The target is a colicin E3/pyocin S6 family cytotoxin from Bacillota.

Target sequence: MRIFNVQKQESVVWKSFDSVRGTDRKSAGFGRDKRYYEWDHTHNDIEVYDNKGRHLGSMNPETGEMYKSKVEGRKIDI

Starting nanobody, numbered sequentially along the chain: QVQLVESGGGLVQAGASLRLSCAASGSLSGIRILVMGWYRQAPGKQRELVAAIAVKDDYTNYADSVKGRFTISRDRAKNMVYLQMNSLKPEDTAVYYCNFLYRRGSDIKHSWGQGTQVTVSS

The predicted pose of the binder on its target:
């Protein structure tokens, strides 16, 4: 179910992050502060992961605010 | 802590133009500004996004109600953002707030200005 109506290519927040080469993923920051971002087409929001790929929650793509808490055990491969 | 100060508001007749400016001050050490934007709030209404610009590539987005009339821009060197408001209508009457979305370490935060009143009379 879509929560936000903004499209991925219209999100200034999404566009503000750095591309990760060879993927649809974005990133920001360095070292232990590095964060990874993936667009969630189901909710039209941004999933946020820490530097080790552990899920931290979901971000509003219009404002950049975290609005959903993490899902325990959800990870991505870094 | 990023401090923002808006200027350029005022009382104008319908059809007129105004240009809002927003300057960042205070410590910018250790931060990366991600998005600069303008929001507005009319009495009895929720604050709404008017326009935003992504600092990385200057991609802009506008509320449908202002497209073609308002233009957001920025000064890359001075961390300033502007809103050119043309063909103003009474429905544009609101307090306009500058907002910066920025990263400090791993945290993404907003900083808000105090607001500048724009009043458009018919």

All structures and binding outcomes here are computed predictions, not assay results.

## Design 1: position 110

Q: Would H110N be preferred over the starting binder?

A: Yes, it is predicted to bind better. In CDR3, asparagine keeps histidine's hydrogen bond to the target's T63 backbone but sheds its packing against T63 and E65. A compact polar group may be all this spot needs. This becomes the incumbent, the best design so far.

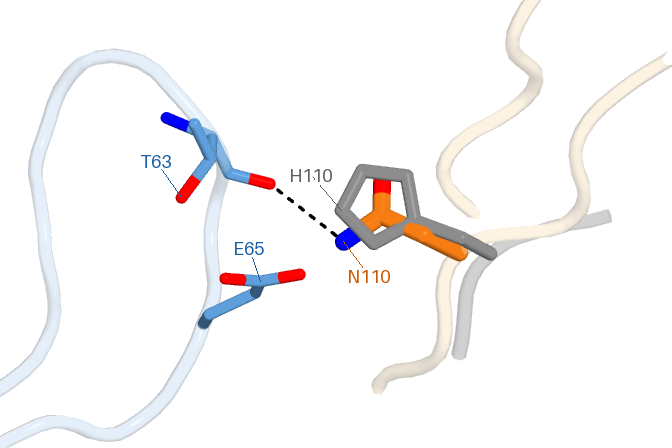
H110N beside target T63 and E65, with the old side chain gray, the new one orange and target residues blue. Throughout, dashed lines are the polar contacts of just the one model drawn; some don't hold up in repeat predictions, and the text doesn't count them.

## Design 2: position 107

Q: What would you expect from D107N?

A: Expect roughly unchanged binding. Neither side chain at this CDR3 position makes lasting contact with the target, so the charge probably matters little. The incumbent stays.

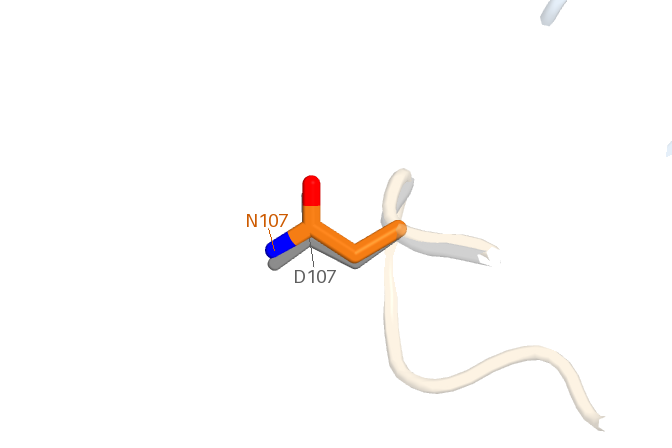
D107N, with no target residue near enough to draw.

## Design 3: position 59

Q: Is binding tighter, looser or the same with Y59F?

A: Tighter, by prediction. This CDR2 ring loses its hydrogen bond to the target's Q9 backbone but still lies against target E10, V12 and K15, and binder N61 now reaches E10. The ring apparently matters more than its hydroxyl. Y59F joins the incumbent.

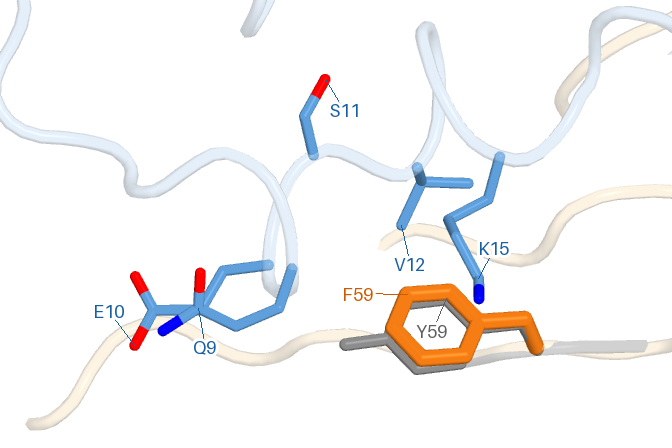
Y59F among target Q9, E10, V12 and K15.

## Design 4: positions 103, 106 and 107

Q: Does R103L/S106P/D107S do anything to binding?

A: Not really, it is modelled as neutral. In CDR3, L103 keeps target A28 but loses G29, P106 keeps target D33 but loses the hydrogen bond to R35, and S107 stays off the target. Binder R32 gains bonds to target S16 and D18, possibly offsetting the losses. The incumbent stays.

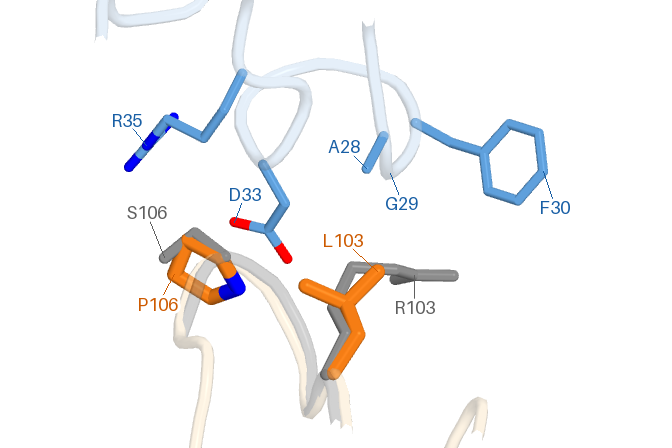
R103L/S106P near target A28, G29, D33 and R35.

## Design 5: positions 56, 103 and 106

Q: Does K56A/R103I/S106A help, hurt or make no difference?

A: It hurts predicted binding. In CDR2, K56 loses a salt bridge to target D18 and a hydrogen bond to the F17 backbone. I103 only grazes target A28, and A106 cannot hydrogen-bond to target R35. Binder R32 pairs with D18 instead, apparently without covering the combined cost. The incumbent stays.

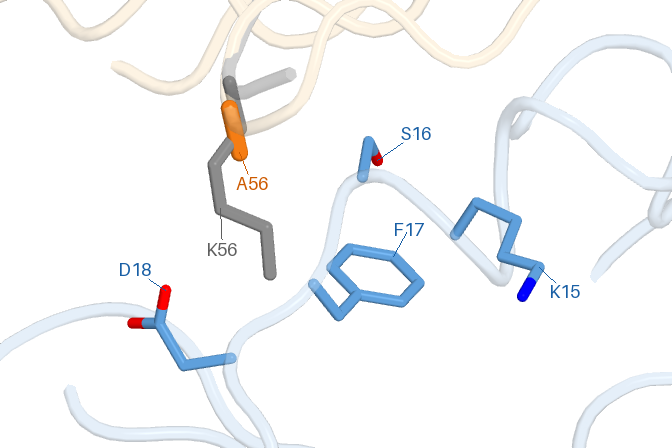
K56A near target F17 and D18.

## Design 6: position 106

Q: Is S106L an upgrade over the incumbent?

A: No, it is a large predicted downgrade. Leucine presses against target D33 and R35 without serine's hydrogen bond, and binder R103 loses target A28 and G29. A bulky, greasy group between charged residues may displace the loop.

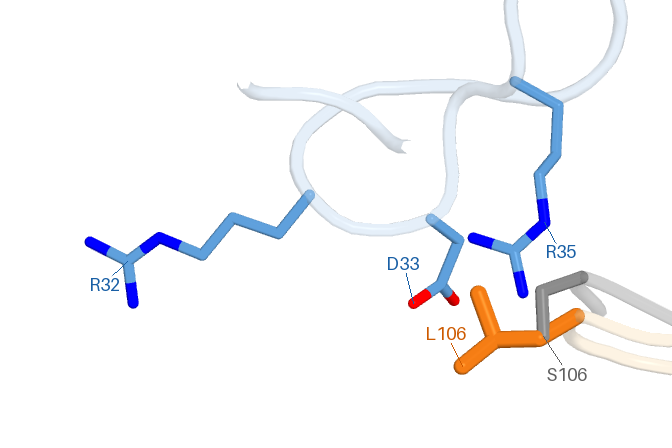
S106L beside target R32, D33 and R35.

## Design 7: position 106

Q: Would S106P be preferred over the incumbent?

A: No, neither is predicted to bind better. Proline also gives up the bond to target R35 while still touching D33. That bond seems dispensable, which points to bulk as leucine's problem.

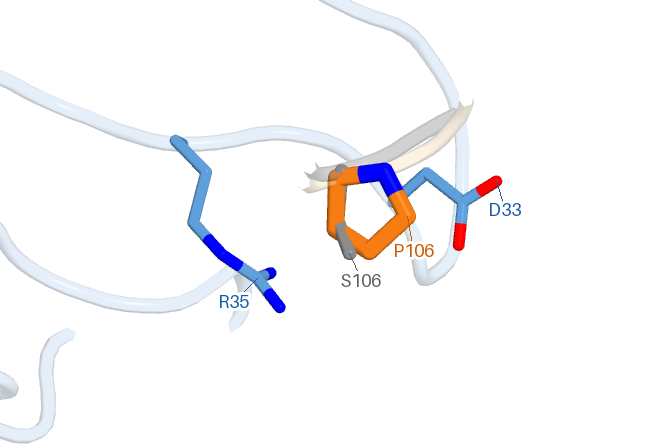
S106P beside target D33 and R35.

## Design 8: position 101

Q: What would you expect from L101N?

A: Expect much weaker binding. This CDR3 leucine covers target V13 and G64, whereas asparagine leaves them for a hydrogen bond to the target's T63 backbone. That is probably a poor exchange for nonpolar packing. The incumbent stays.

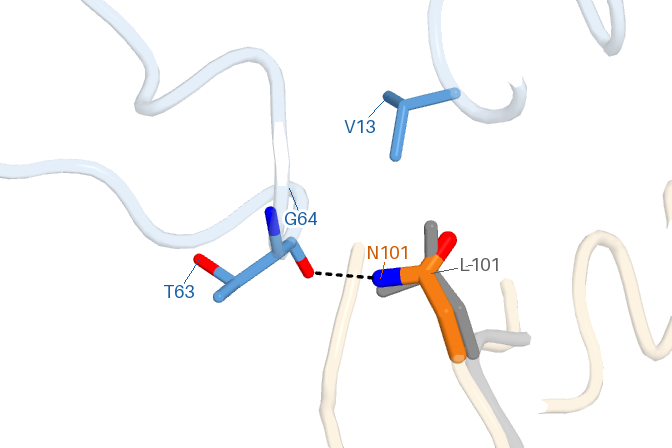
L101N near target V13, T63 and G64.

## Design 9: positions 59, 106 and 110

Q: What is the verdict on F59Y/S106A/N110H?

A: Much looser, in the model. Both accepted changes are undone, restoring Y59's bond to target Q9 and H110's packing against target T63 and E65. A106 loses the bond to target R35. The reversions probably explain much of the drop, and the incumbent stays.

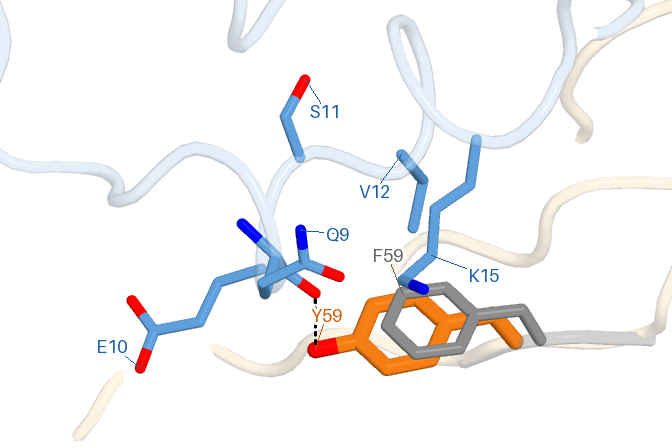
F59Y among target Q9, E10, V12 and K15.

## Design 10: positions 103, 104 and 106

Q: Does R103L/R104Y/S106P affect binding at all?

A: Not appreciably, by prediction. L103 and P106 again keep target A28 and D33 while losing G29 and R35, and binder R32 pairs with target D18. Position 104 has no stable target contact as arginine or tyrosine. The incumbent stays.

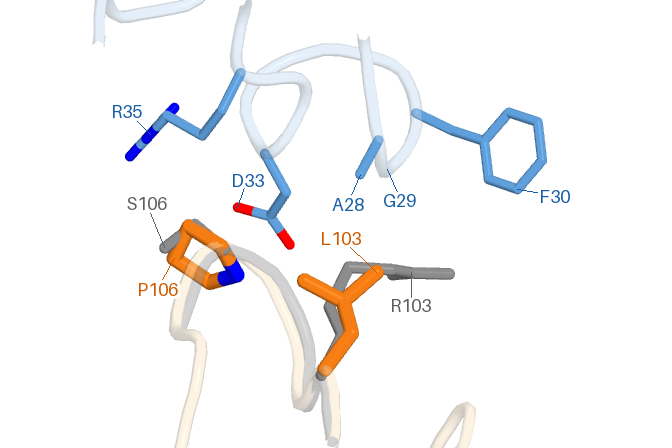
R103L/S106P near target A28, G29, D33 and R35.

## Design 11: positions 52, 54 and 108

Q: How does A52I/A54Y/I108S rate?

A: It hurts predicted binding badly. In CDR2, I52 still meets target V12, while Y54 spreads from target S16 onto V12 and K15. In CDR3, S108 trades target M59 for G64, including a backbone hydrogen bond. The binder shifts, and its F59 loses V12 and K15. Crowding in CDR2 is plausible, though no change is isolated. The incumbent stays.

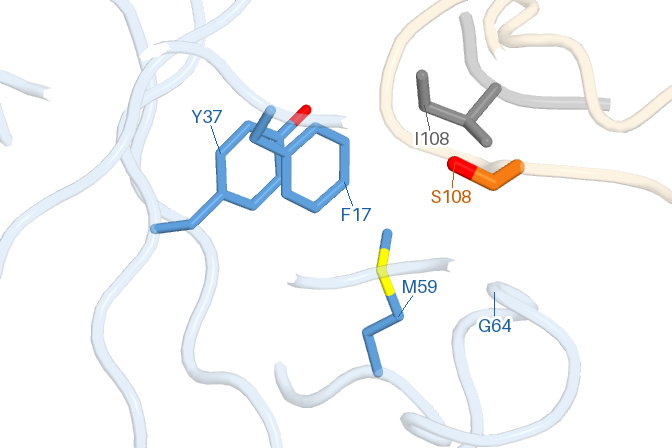
I108S near target F17, Y37, M59 and G64.

## Design 12: position 59

Q: Is F59L an upgrade?

A: No, the model makes it a steep downgrade from the incumbent. Phenylalanine spans target E10, V12 and K15, but leucine just brushes K15. Binder A52 and A54 also lose their contacts. A broad, flat ring seems necessary, beyond hydrophobicity alone.

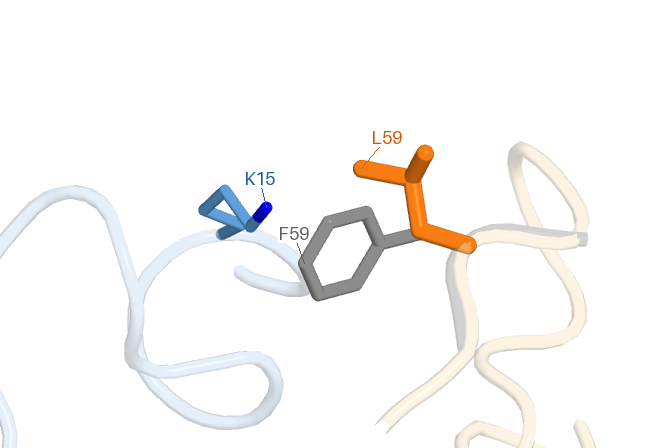
F59L near target K15, with the old binder laid onto the new pose.

## Design 13: position 56

Q: Would K56Y be preferred over the incumbent?

A: No, the incumbent is predicted to bind far better. Tyrosine rests on target S16 but loses lysine's bonds to target F17 and D18. A new salt bridge between binder D57 and target K15 does not appear to compensate.

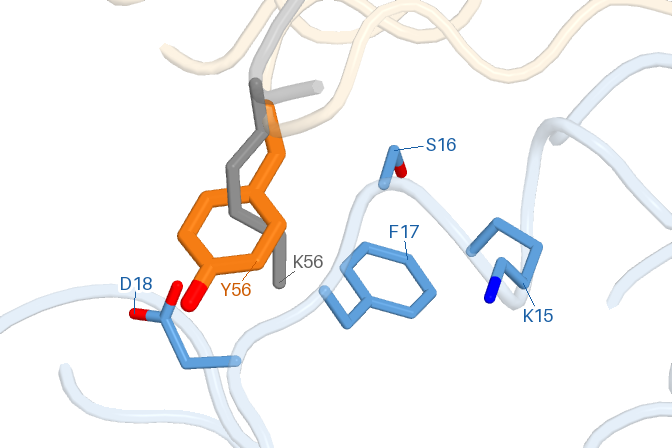
K56Y near target K15, S16, F17 and D18.

## Design 14: position 56

Q: What would you expect from K56A alone?

A: Expect much weaker binding. Alanine makes no lasting target contact. With small and aromatic replacements both costly, lysine's reach and charge toward target D18 look important, despite the like charge of target K26 nearby. The incumbent stays.

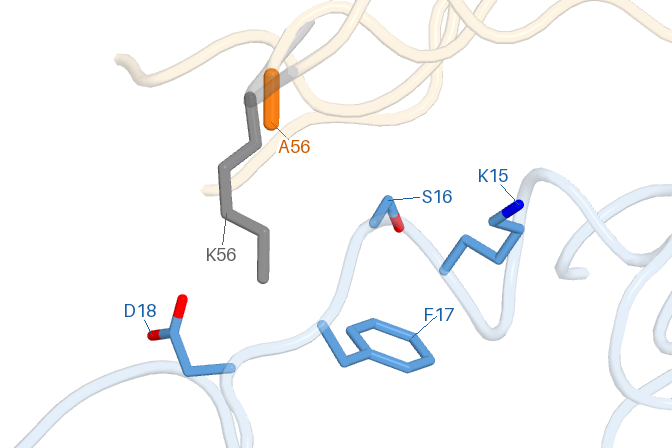
K56A near target K15, S16, F17 and D18.

## Design 15: positions 101, 106 and 108

Q: Tighter, looser or the same with L101F/S106G/I108T?

A: Tighter, as computed. F101 keeps target V13 and G64 and adds F17 and M59. G106 bonds to target R35 through its backbone, and T108 still meets M59. Binder R103 gains hydrogen bonds to target D33 and Y37, and binder L34 reaches F17. Fuller coverage of the hydrophobic patch is a likely cause, but the three changes share the credit and join the incumbent together.

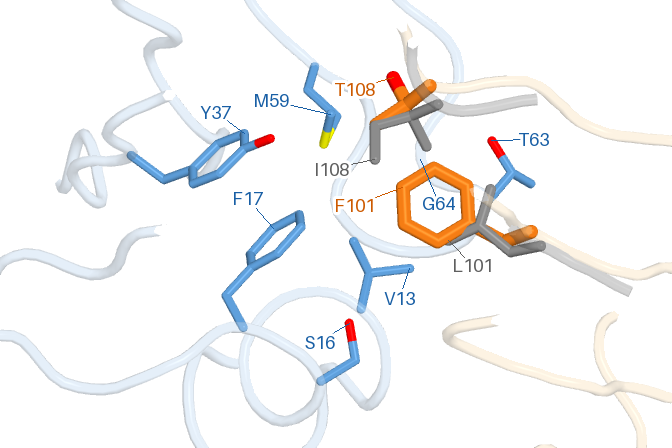
L101F/I108T among target V13, F17, M59 and G64.

## Design 16: positions 52, 60 and 106

Q: Does A52V/T60S/G106L do anything to binding?

A: Yes, it sharply weakens predicted binding. V52 still contacts target V12, and position 60 in CDR2 still skims it. L106 replaces the backbone bond with packing against target D33 and R35. Leucine was costly here alone, making it the main suspect. The incumbent stays.

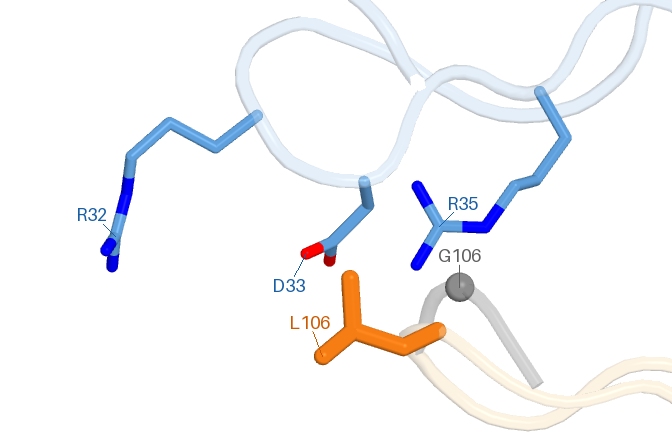
G106L beside target R32, D33 and R35.

## Design 17: position 34

Q: Does L34H help, hurt or make no difference?

A: It is neutral in the model. This CDR1 histidine keeps target F17 and adds hydrogen bonds to target S16, while binder R103 loses its bonds to target D33 and Y37. Gains and losses may cancel. The incumbent stays.

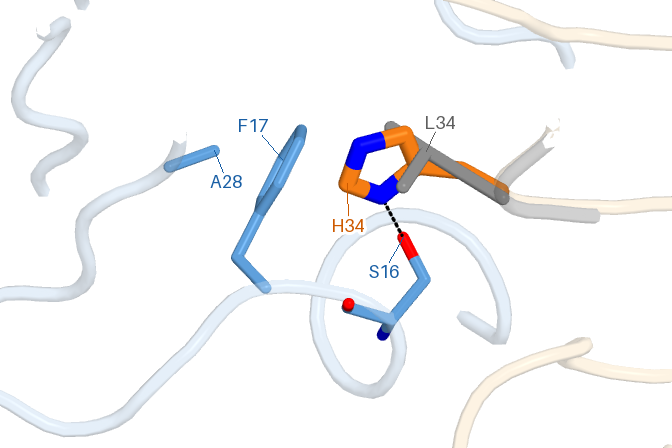
L34H beside target S16 and F17.

## Design 18: position 53

Q: Is I53M an upgrade over the incumbent?

A: No, it is a predicted sideways move. Either CDR2 side chain has only glancing contact with target V12, so little changes at the interface.

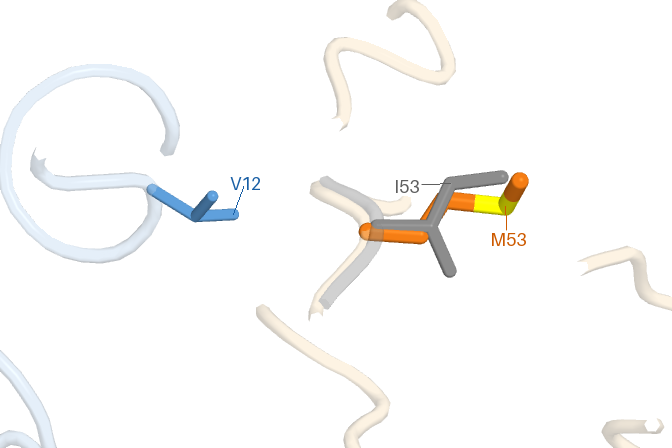
I53M near target V12.

## Design 19: position 103

Q: Would R103V be preferred over the incumbent?

A: No, neither is expected to bind better. Valine hardly reaches target A28 and loses arginine's hydrogen bonds to target Y37 and the D33 backbone. The contacts do not explain why this costs so little.

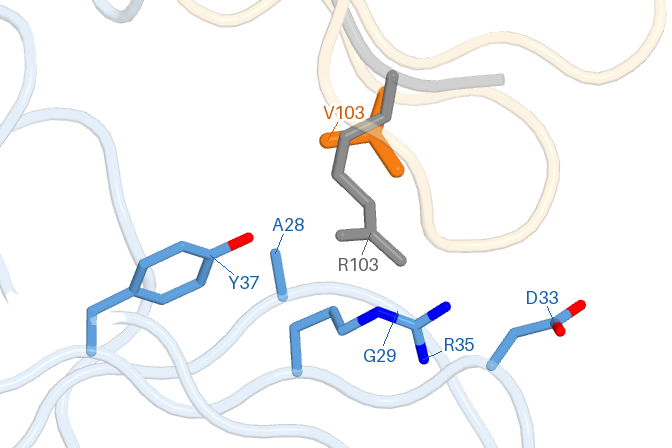
R103V near target A28, D33 and Y37.

## What this target wants

The best is design 15, carrying Y59F/L101F/S106G/I108T/H110N and predicted to bind far better than the start.

Final sequence: QVQLVESGGGLVQAGASLRLSCAASGSLSGIRILVMGWYRQAPGKQRELVAAIAVKDDFTNYADSVKGRFTISRDRAKNMVYLQMNSLKPEDTAVYYCNFFYRRGGDTKNSWGQGTQVTVSS

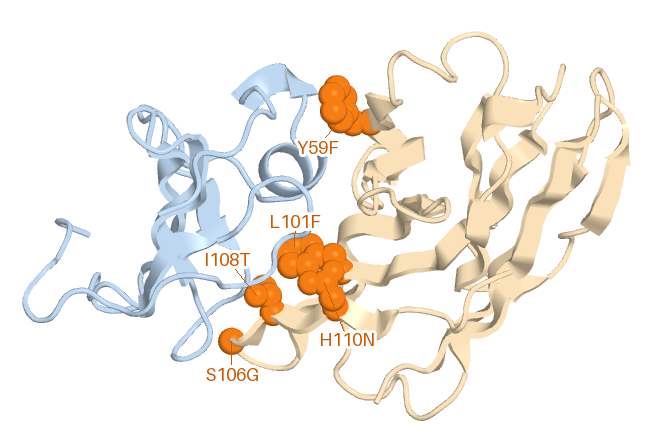
The final complex, target pale blue and binder pale orange, with changed side chains as orange spheres.

The predictions favor nonpolar rings on the target's helix and the patch beside it: binder F59 over target V12 and K15, and binder F101 against target V13, F17, M59 and G64. They also favor lysine at binder position 56 to pair with target D18, asparagine at 110 for the target's T63 backbone, and a compact residue at 106 beside target D33 and R35.

Binder positions 34, 53, 103, 104 and 107 tolerate the changes tried. The predictions argue against leucine at 59 or 106, asparagine at 101 and losing K56. Enlarging binder A52 or A54 also looks risky, though it was tried only alongside other changes. An extra hydrogen bond alone is no guarantee of better predicted binding.